Designing a minibinder for a head-tail adaptor protein

The target is a head-tail adaptor protein from the Terrabacteria group.

Target sequence: MLTSDEMEAMRAVQSAAMPDSCTVKRLTVTSDGAGGQTDSWDTSATVNCRLGRLGSSGEERIIADRLAAVTPVLVTLPAGTDVGPHDRIEVDSRTFEVVAVLATGVWETARRVVCVEVQ

Starting binder sequence: SSKKELKEEALDEIEDFKEEADDNLEIIDLFMETAKDDKDKKKELKKDKKLVKKIKKKLDKMEKELKKL

Every structure and binding outcome described here is computed, and none has been measured.

If the binder carried N24->Q, would its binding to the target get stronger? No, it is predicted to weaken instead. N24, on the binder's first helix, rests against target V13 and hydrogen bonds to Q14 and the backbone of M10. Glutamine keeps the backbone bond but gives up Q14, which bonds to binder E20, while binder V52 loses touch with target M10. The longer amide seems to fit this spot less well, and the starting design remains the template, the best design so far on which each candidate is built.

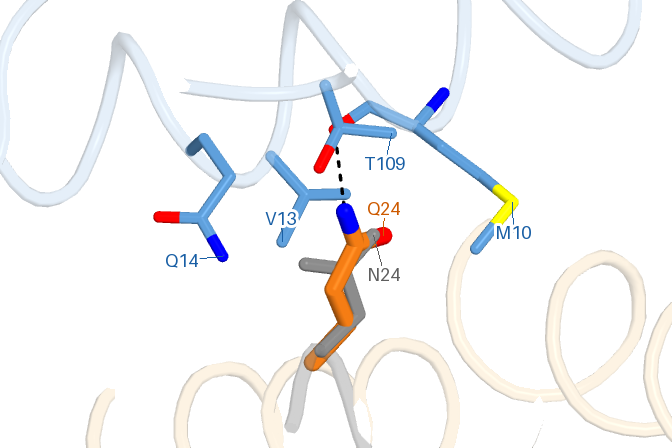
N24->Q, with the old side chain in gray, the new one in orange, and target M10, V13, Q14 and T109 in blue. Dashes in these pictures mark polar contacts in a single prediction; only those that persist from model to model count as bonds in the text.

Does I28->L compromise recognition of the target? No, predicted recognition improves. This first-helix position lies against target V13 before and after, so the contacts alone do not explain the gain. Leucine branches farther from the backbone and generally favors a helix more than isoleucine does, which may help. L28 joins the template.

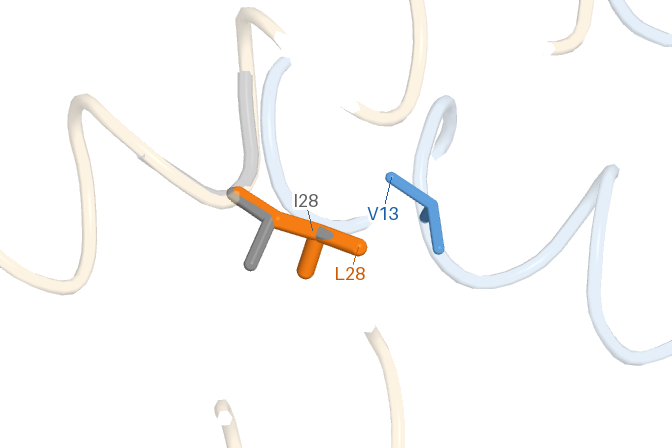
I28->L beside target V13.

If the F31->Y + K58->S candidate were made, would it lose its grip on the target? Yes, its modelled grip would loosen greatly. In the template, F31 on the first helix covers target A16 and A17, while K58 on the second forms a salt bridge with target E6 and a hydrogen bond to the backbone of M1. The candidate cannot be placed reliably on the target, so we can neither read its contacts nor blame one mutation. Both are dropped.

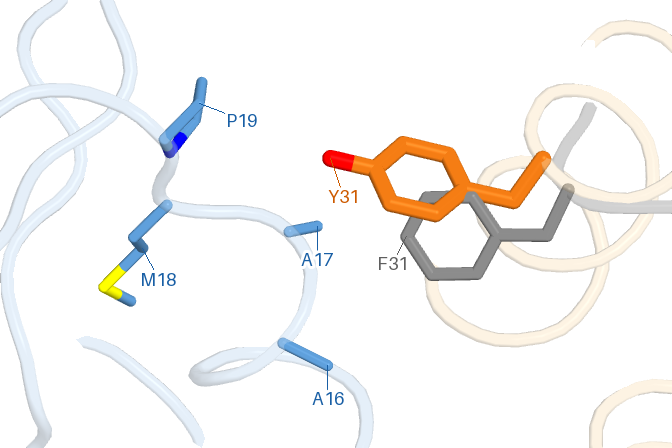
F31->Y with target A16, A17, M18 and P19.

Would you call the K58->N candidate better, worse or a tie? Worse, by a wide predicted margin. Short, neutral asparagine finds no lasting contact with the target, and the lysine's links to target E6 and M1 disappear. That loss is the likely cause, and new packing of binder N24 against target M10 does not make up for it. The template keeps K58.

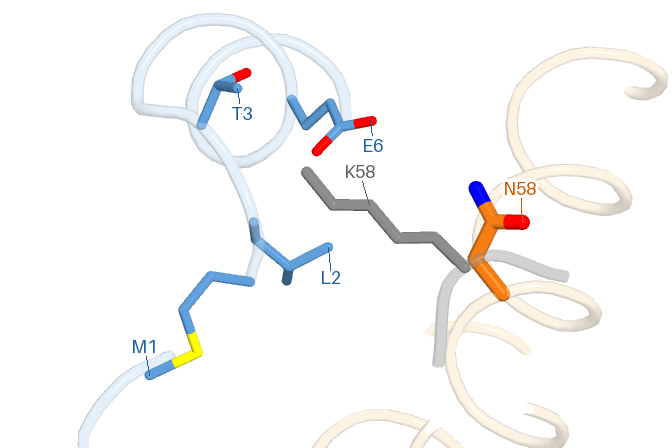
K58->N near target M1, L2, T3 and E6.

Does K58->Q leave the binder's affinity intact? No, computed affinity drops sharply. Glutamine is longer than asparagine, yet it only grazes target M1, L2 and E6. Elsewhere, binder D23 gains a salt bridge to target R50 and binder M62 meets target W107, without rescuing the candidate. In this template, a neutral amide appears to be a poor substitute for lysine's reach and charge, so K58 stays.

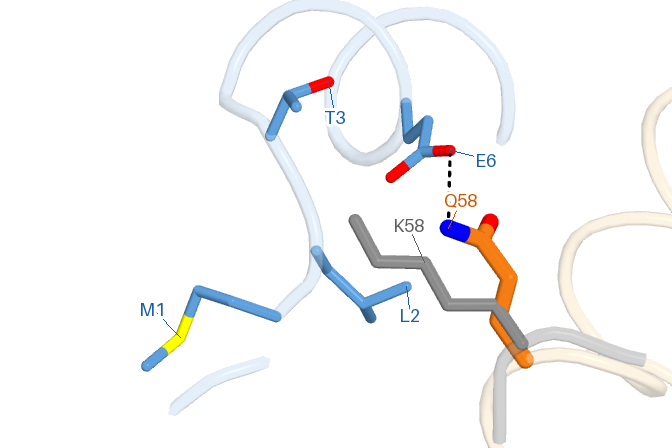
K58->Q near target M1, L2, T3 and E6.

After A21->T, how well does this binder bind? About as well as before, the prediction says. On the first helix, alanine only brushes target M10, whereas the larger threonine settles against it, as does binder N24. The added packing brings no clear benefit, perhaps because threonine is less comfortable in a helix. The template keeps A21.

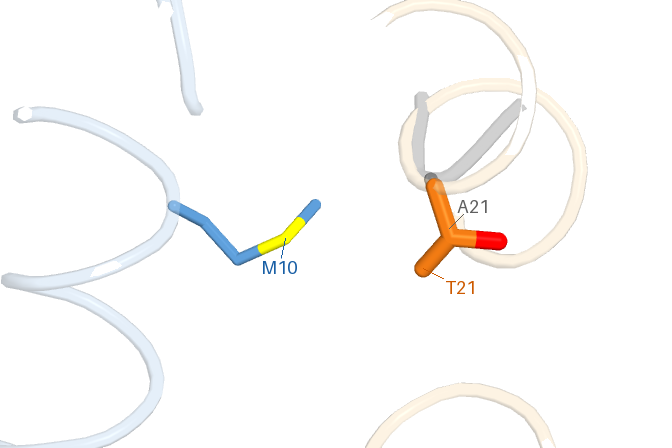
A21->T beside target M10.

If the binder carried E20->D, would it bind more strongly? Yes, it is predicted to. Either acid at this first-helix position lies against target T109, hydrogen bonds to it and forms a salt bridge with R112. What changes is the surroundings: binder I14 and M62 now meet target W107, and binder D23 pairs with target R50. Making the same bonds with a shorter side chain may let the neighboring surfaces settle together. D20 is carried forward with L28.

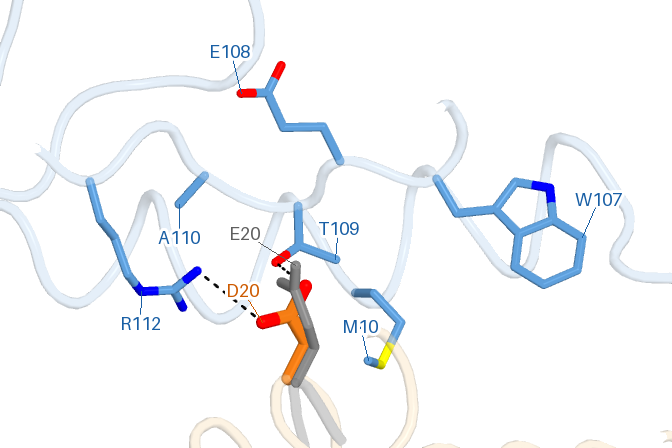
E20->D among target M10, W107, T109 and R112.

Does F17->M + K58->S compromise recognition of the target? No, modelled recognition is essentially unaffected. On the first helix, methionine touches the same target residues as phenylalanine: L2, M7, M10, W107 and T109. Serine loses the lysine's bonds and hardly reaches target E6. Meanwhile, binder L51 and I55 pick up target A9 and L2, respectively, and binder M62 leaves W107. So K58 is not indispensable in every setting. M17 or the D20 now in the template may cushion its loss, but this candidate cannot tell us which. Neither mutation is kept.

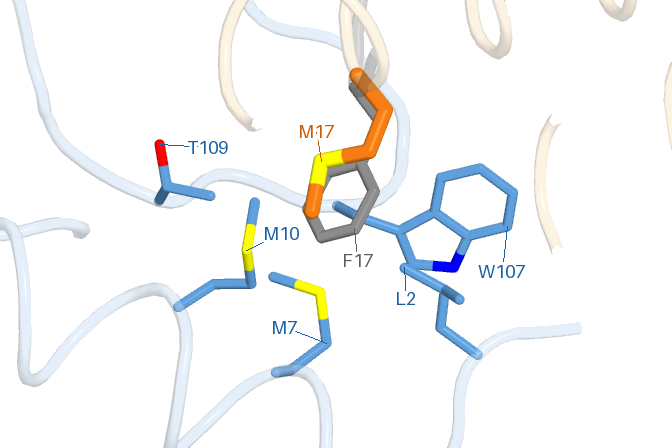
F17->M among target L2, M7, M10, W107 and T109.

If the L28->F candidate were made, would it lose its grip? Yes, its grip is expected to loosen severely. Leucine sits against target V13, but with phenylalanine no dependable bound arrangement emerges. Since isoleucine and leucine are both accommodated here, a reasonable inference is that the rigid ring is too bulky. L28 remains.

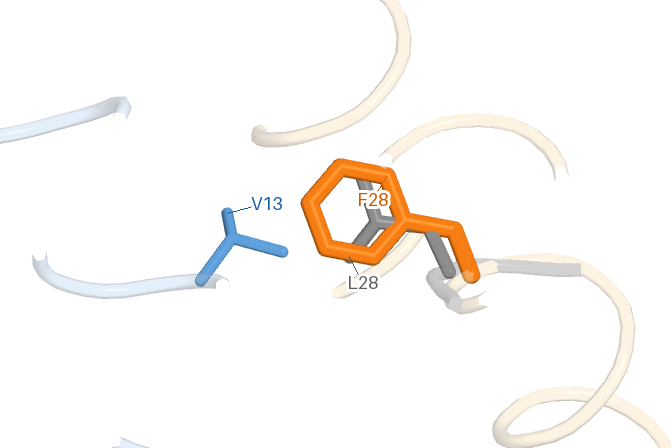
L28->F beside target V13, with the candidate superimposed on the template's pose.

Is the E13->D candidate better, worse or a tie? A predicted tie. Binder E13, on the first helix, skims target G105, V106 and W107. Aspartate makes firmer contact with V106, but the salt bridge between binder D23 and target R50 is lost. The gain and loss may cancel, and the template is unchanged.

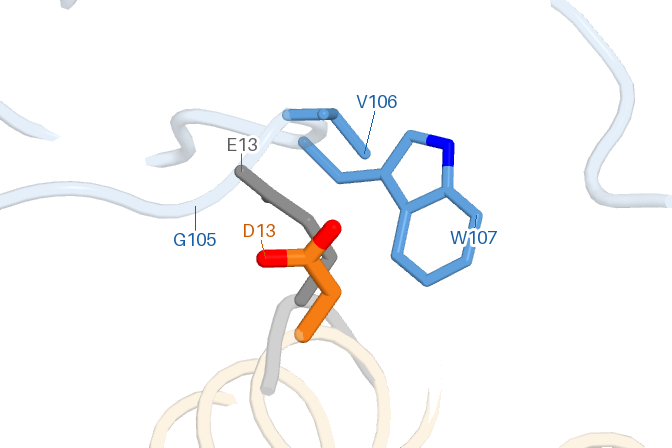
E13->D alongside target G105, V106 and W107.

Does I14->V leave affinity intact? Yes, computed affinity is about the same. Valine is a carbon smaller than isoleucine but still reaches from the first helix to target W107, which suggests that the extra carbon contributes little. With nothing gained, I14 stays.

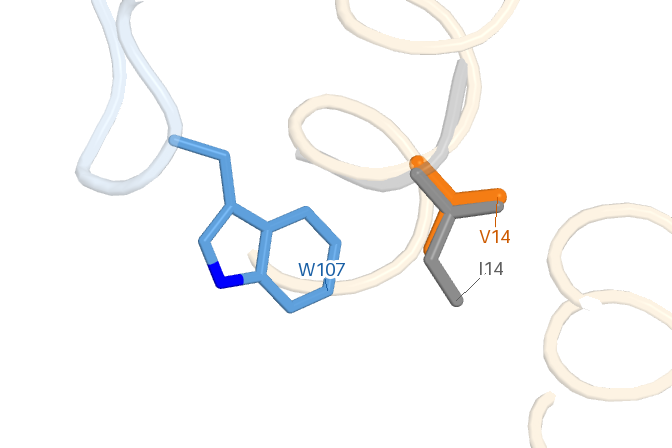
I14->V beside target W107.

After N24->D + K58->L, how well does the binder bind? Far less well, according to the prediction. Aspartate retains target V13 and Q14 but, lacking asparagine's amide donor, loses the hydrogen bond to the M10 backbone. Leucine leans on target L2 in place of the lysine's links to M1 and E6, and binder A21 gains contact with target M10. Each helix gives up polar bonding, so either mutation could be responsible. Both are discarded.

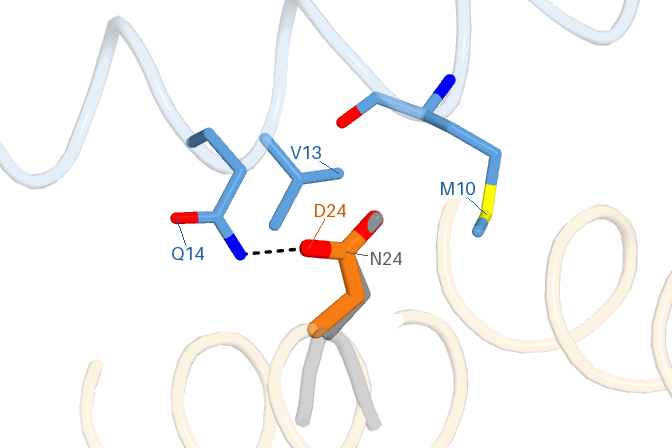
N24->D with target M10, V13 and Q14.

If the binder carried N24->L + F31->M, would binding get stronger? No, it is expected to weaken. Leucine touches target V13 and Q14 but cannot supply asparagine's hydrogen bonds, and methionine holds target A17 while losing A16. The disturbance spreads: binder D20 lets go of target T109, and binder D23 no longer bonds to Q14. Binder I27, D48 and L51 gain packing against target R50, V13 and A9, respectively, apparently too little to compensate. The template stands.

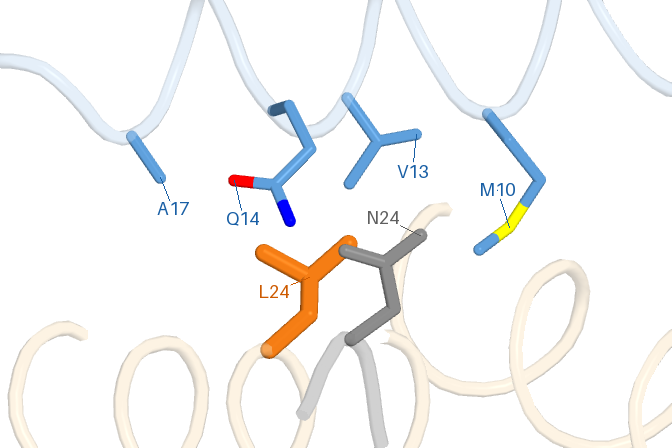
N24->L with target M10, V13, Q14 and A17.

Does F17->L + D23->E compromise recognition? No, predicted recognition improves. Both positions are on the first helix. Leucine keeps target M7 and W107 but gives up L2, M10 and T109, while glutamate preserves the hydrogen bond to target Q14 and the salt bridges to R50 and R112. Binder A21, L51 and I55 gain target M10, A9 and L2, respectively, as binder V52 loses M10 and M62 loses W107. These exchanges do not clearly explain the result. A smaller hydrophobic group and a longer acid might seat the helices more comfortably, but the credit belongs to the pair, and both enter the template.

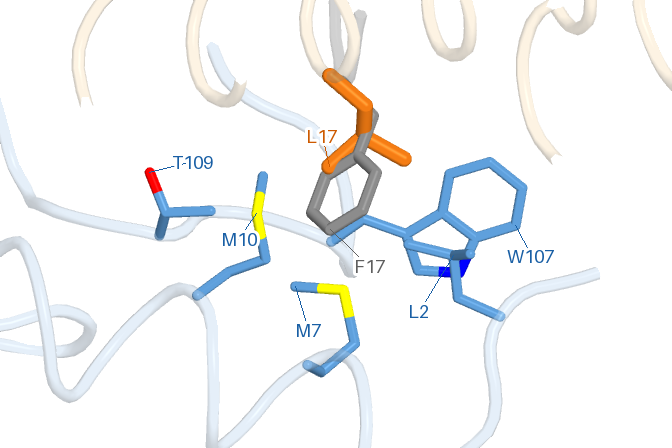
F17->L among target L2, M7, M10, W107 and T109.

If the E9->A + D16->R candidate were made, would it lose its grip? No, its modelled grip stays about the same. Neither of these first-helix residues engages the target consistently in the template. Alanine does not either, and arginine only flicks past target A103, T104 and G105. Binder E13 gains packing with target G105 and hydrogen bonds to the backbone of V106 and W107, yet no clear advantage follows. The mutations are left behind.

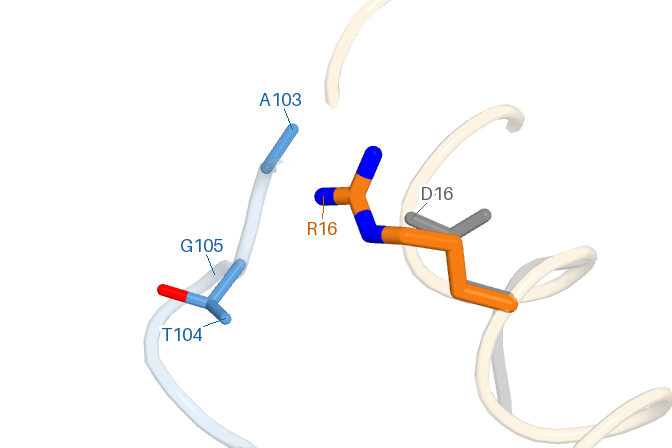
D16->R near target A103, T104 and G105.

How would you rate F31->L: better, worse or a tie? A tie, as computed. The phenylalanine ring spans target A16 and A17, whereas leucine makes only glancing contact with A16. Losing that packing costs little, suggesting that this template does not depend heavily on the ring. F31 is nevertheless retained.

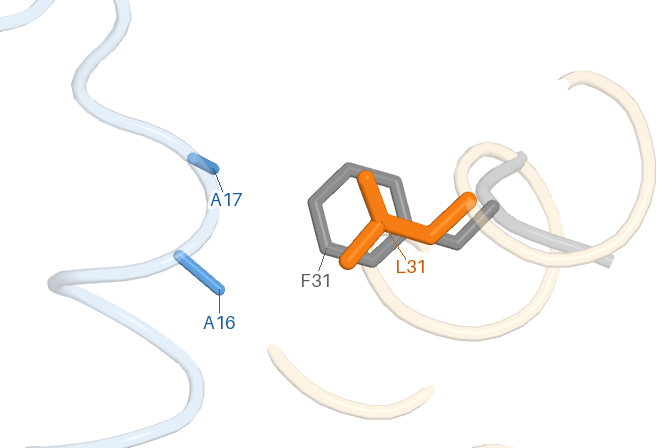
F31->L beside target A16 and A17.

Does N24->A + V52->I leave affinity intact? No, predicted affinity drops. Alanine still touches target V13 but forfeits the hydrogen bonds to Q14 and the M10 backbone. On the second helix, isoleucine turns valine's faint contact with target M10 into proper packing, and binder E13 meets target G105. The missing bonds are the likelier cause, given the other changes at position 24, although the mutations are not separated here. Neither is adopted.

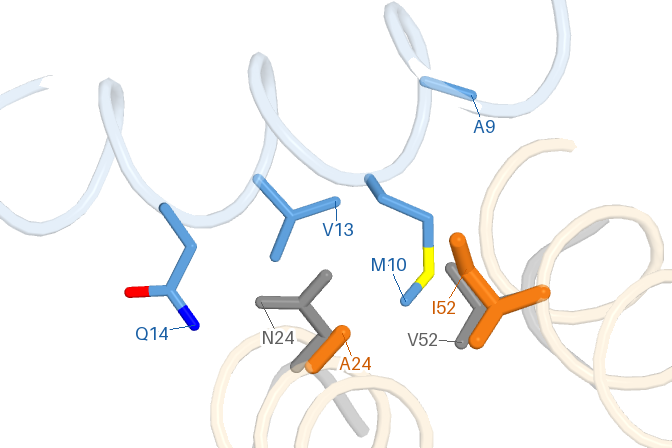
N24->A + V52->I with target A9, M10, V13 and Q14.

After N24->T + L59->M, how well does the binder bind? Less well than before, by prediction. Threonine keeps target V13 and Q14 but misses the M10 backbone. Methionine, on the second helix, holds target L2 and adds W107, and binder E13 gains target G105. However, binder L17, A21 and M62 lose target M7, M10 and M1, respectively. The lost bond, the shifted packing or both may be to blame, and the template is unchanged.

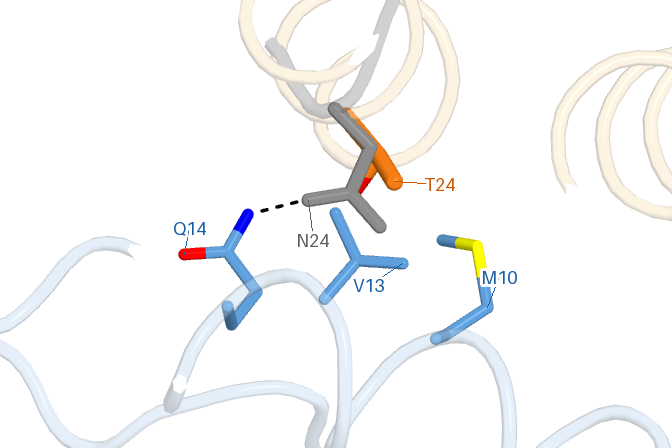
N24->T with target M10, V13 and Q14.

The best design overall therefore carries F17->L + E20->D + D23->E + I28->L. It is predicted to bind far better than the starting design, and its interface is modelled with confidence.

Final binder sequence: SSKKELKEEALDEIEDLKEDADENLEILDLFMETAKDDKDKKKELKKDKKLVKKIKKKLDKMEKELKKL

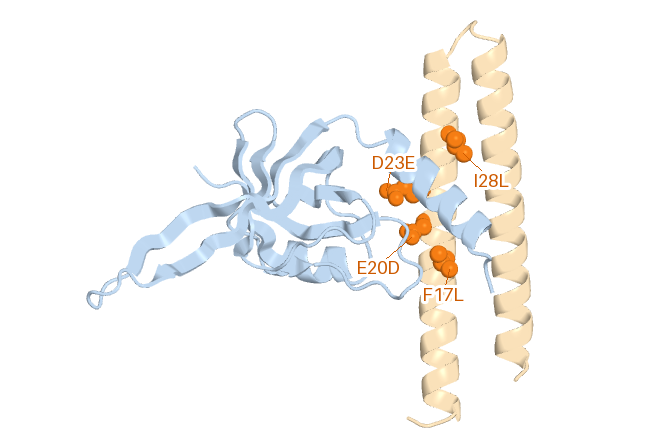
The whole final complex, with the target in pale blue, the binder in pale orange, and the side chains of F17->L + E20->D + D23->E + I28->L as orange spheres.

So what does this target want from a binder? The predictions favor a closely fitted polar cluster on the first helix. Asparagine at binder position 24 bonds to target Q14 and the M10 backbone, and every candidate that replaces it loses some of that bonding and fares worse, though only glutamine is tested alone. Acids flank it: a short aspartate at 20 for target T109 and R112, and glutamate at 23, favored together with L17, for target Q14, R50 and R112.

Around that cluster, the predictions favor moderately sized hydrophobic side chains, with leucine at 17 against target M7 and W107 and leucine at 28 against V13. Binder I27 and F31 cover the target helix near A17, while L51, I55, L59 and M62 line the stretch from target M1 to M10. Lysine is the safest choice at 58, facing target E6 and the M1 backbone, since its replacement is tolerated only in the F17->M + K58->S candidate.

The predictions argue against a bulky ring at 28, against replacing N24, and against trading polar bonds for extra packing. The changes tried at binder positions 9, 13, 14, 16 and 21 make little difference to computed binding, even when they add contacts.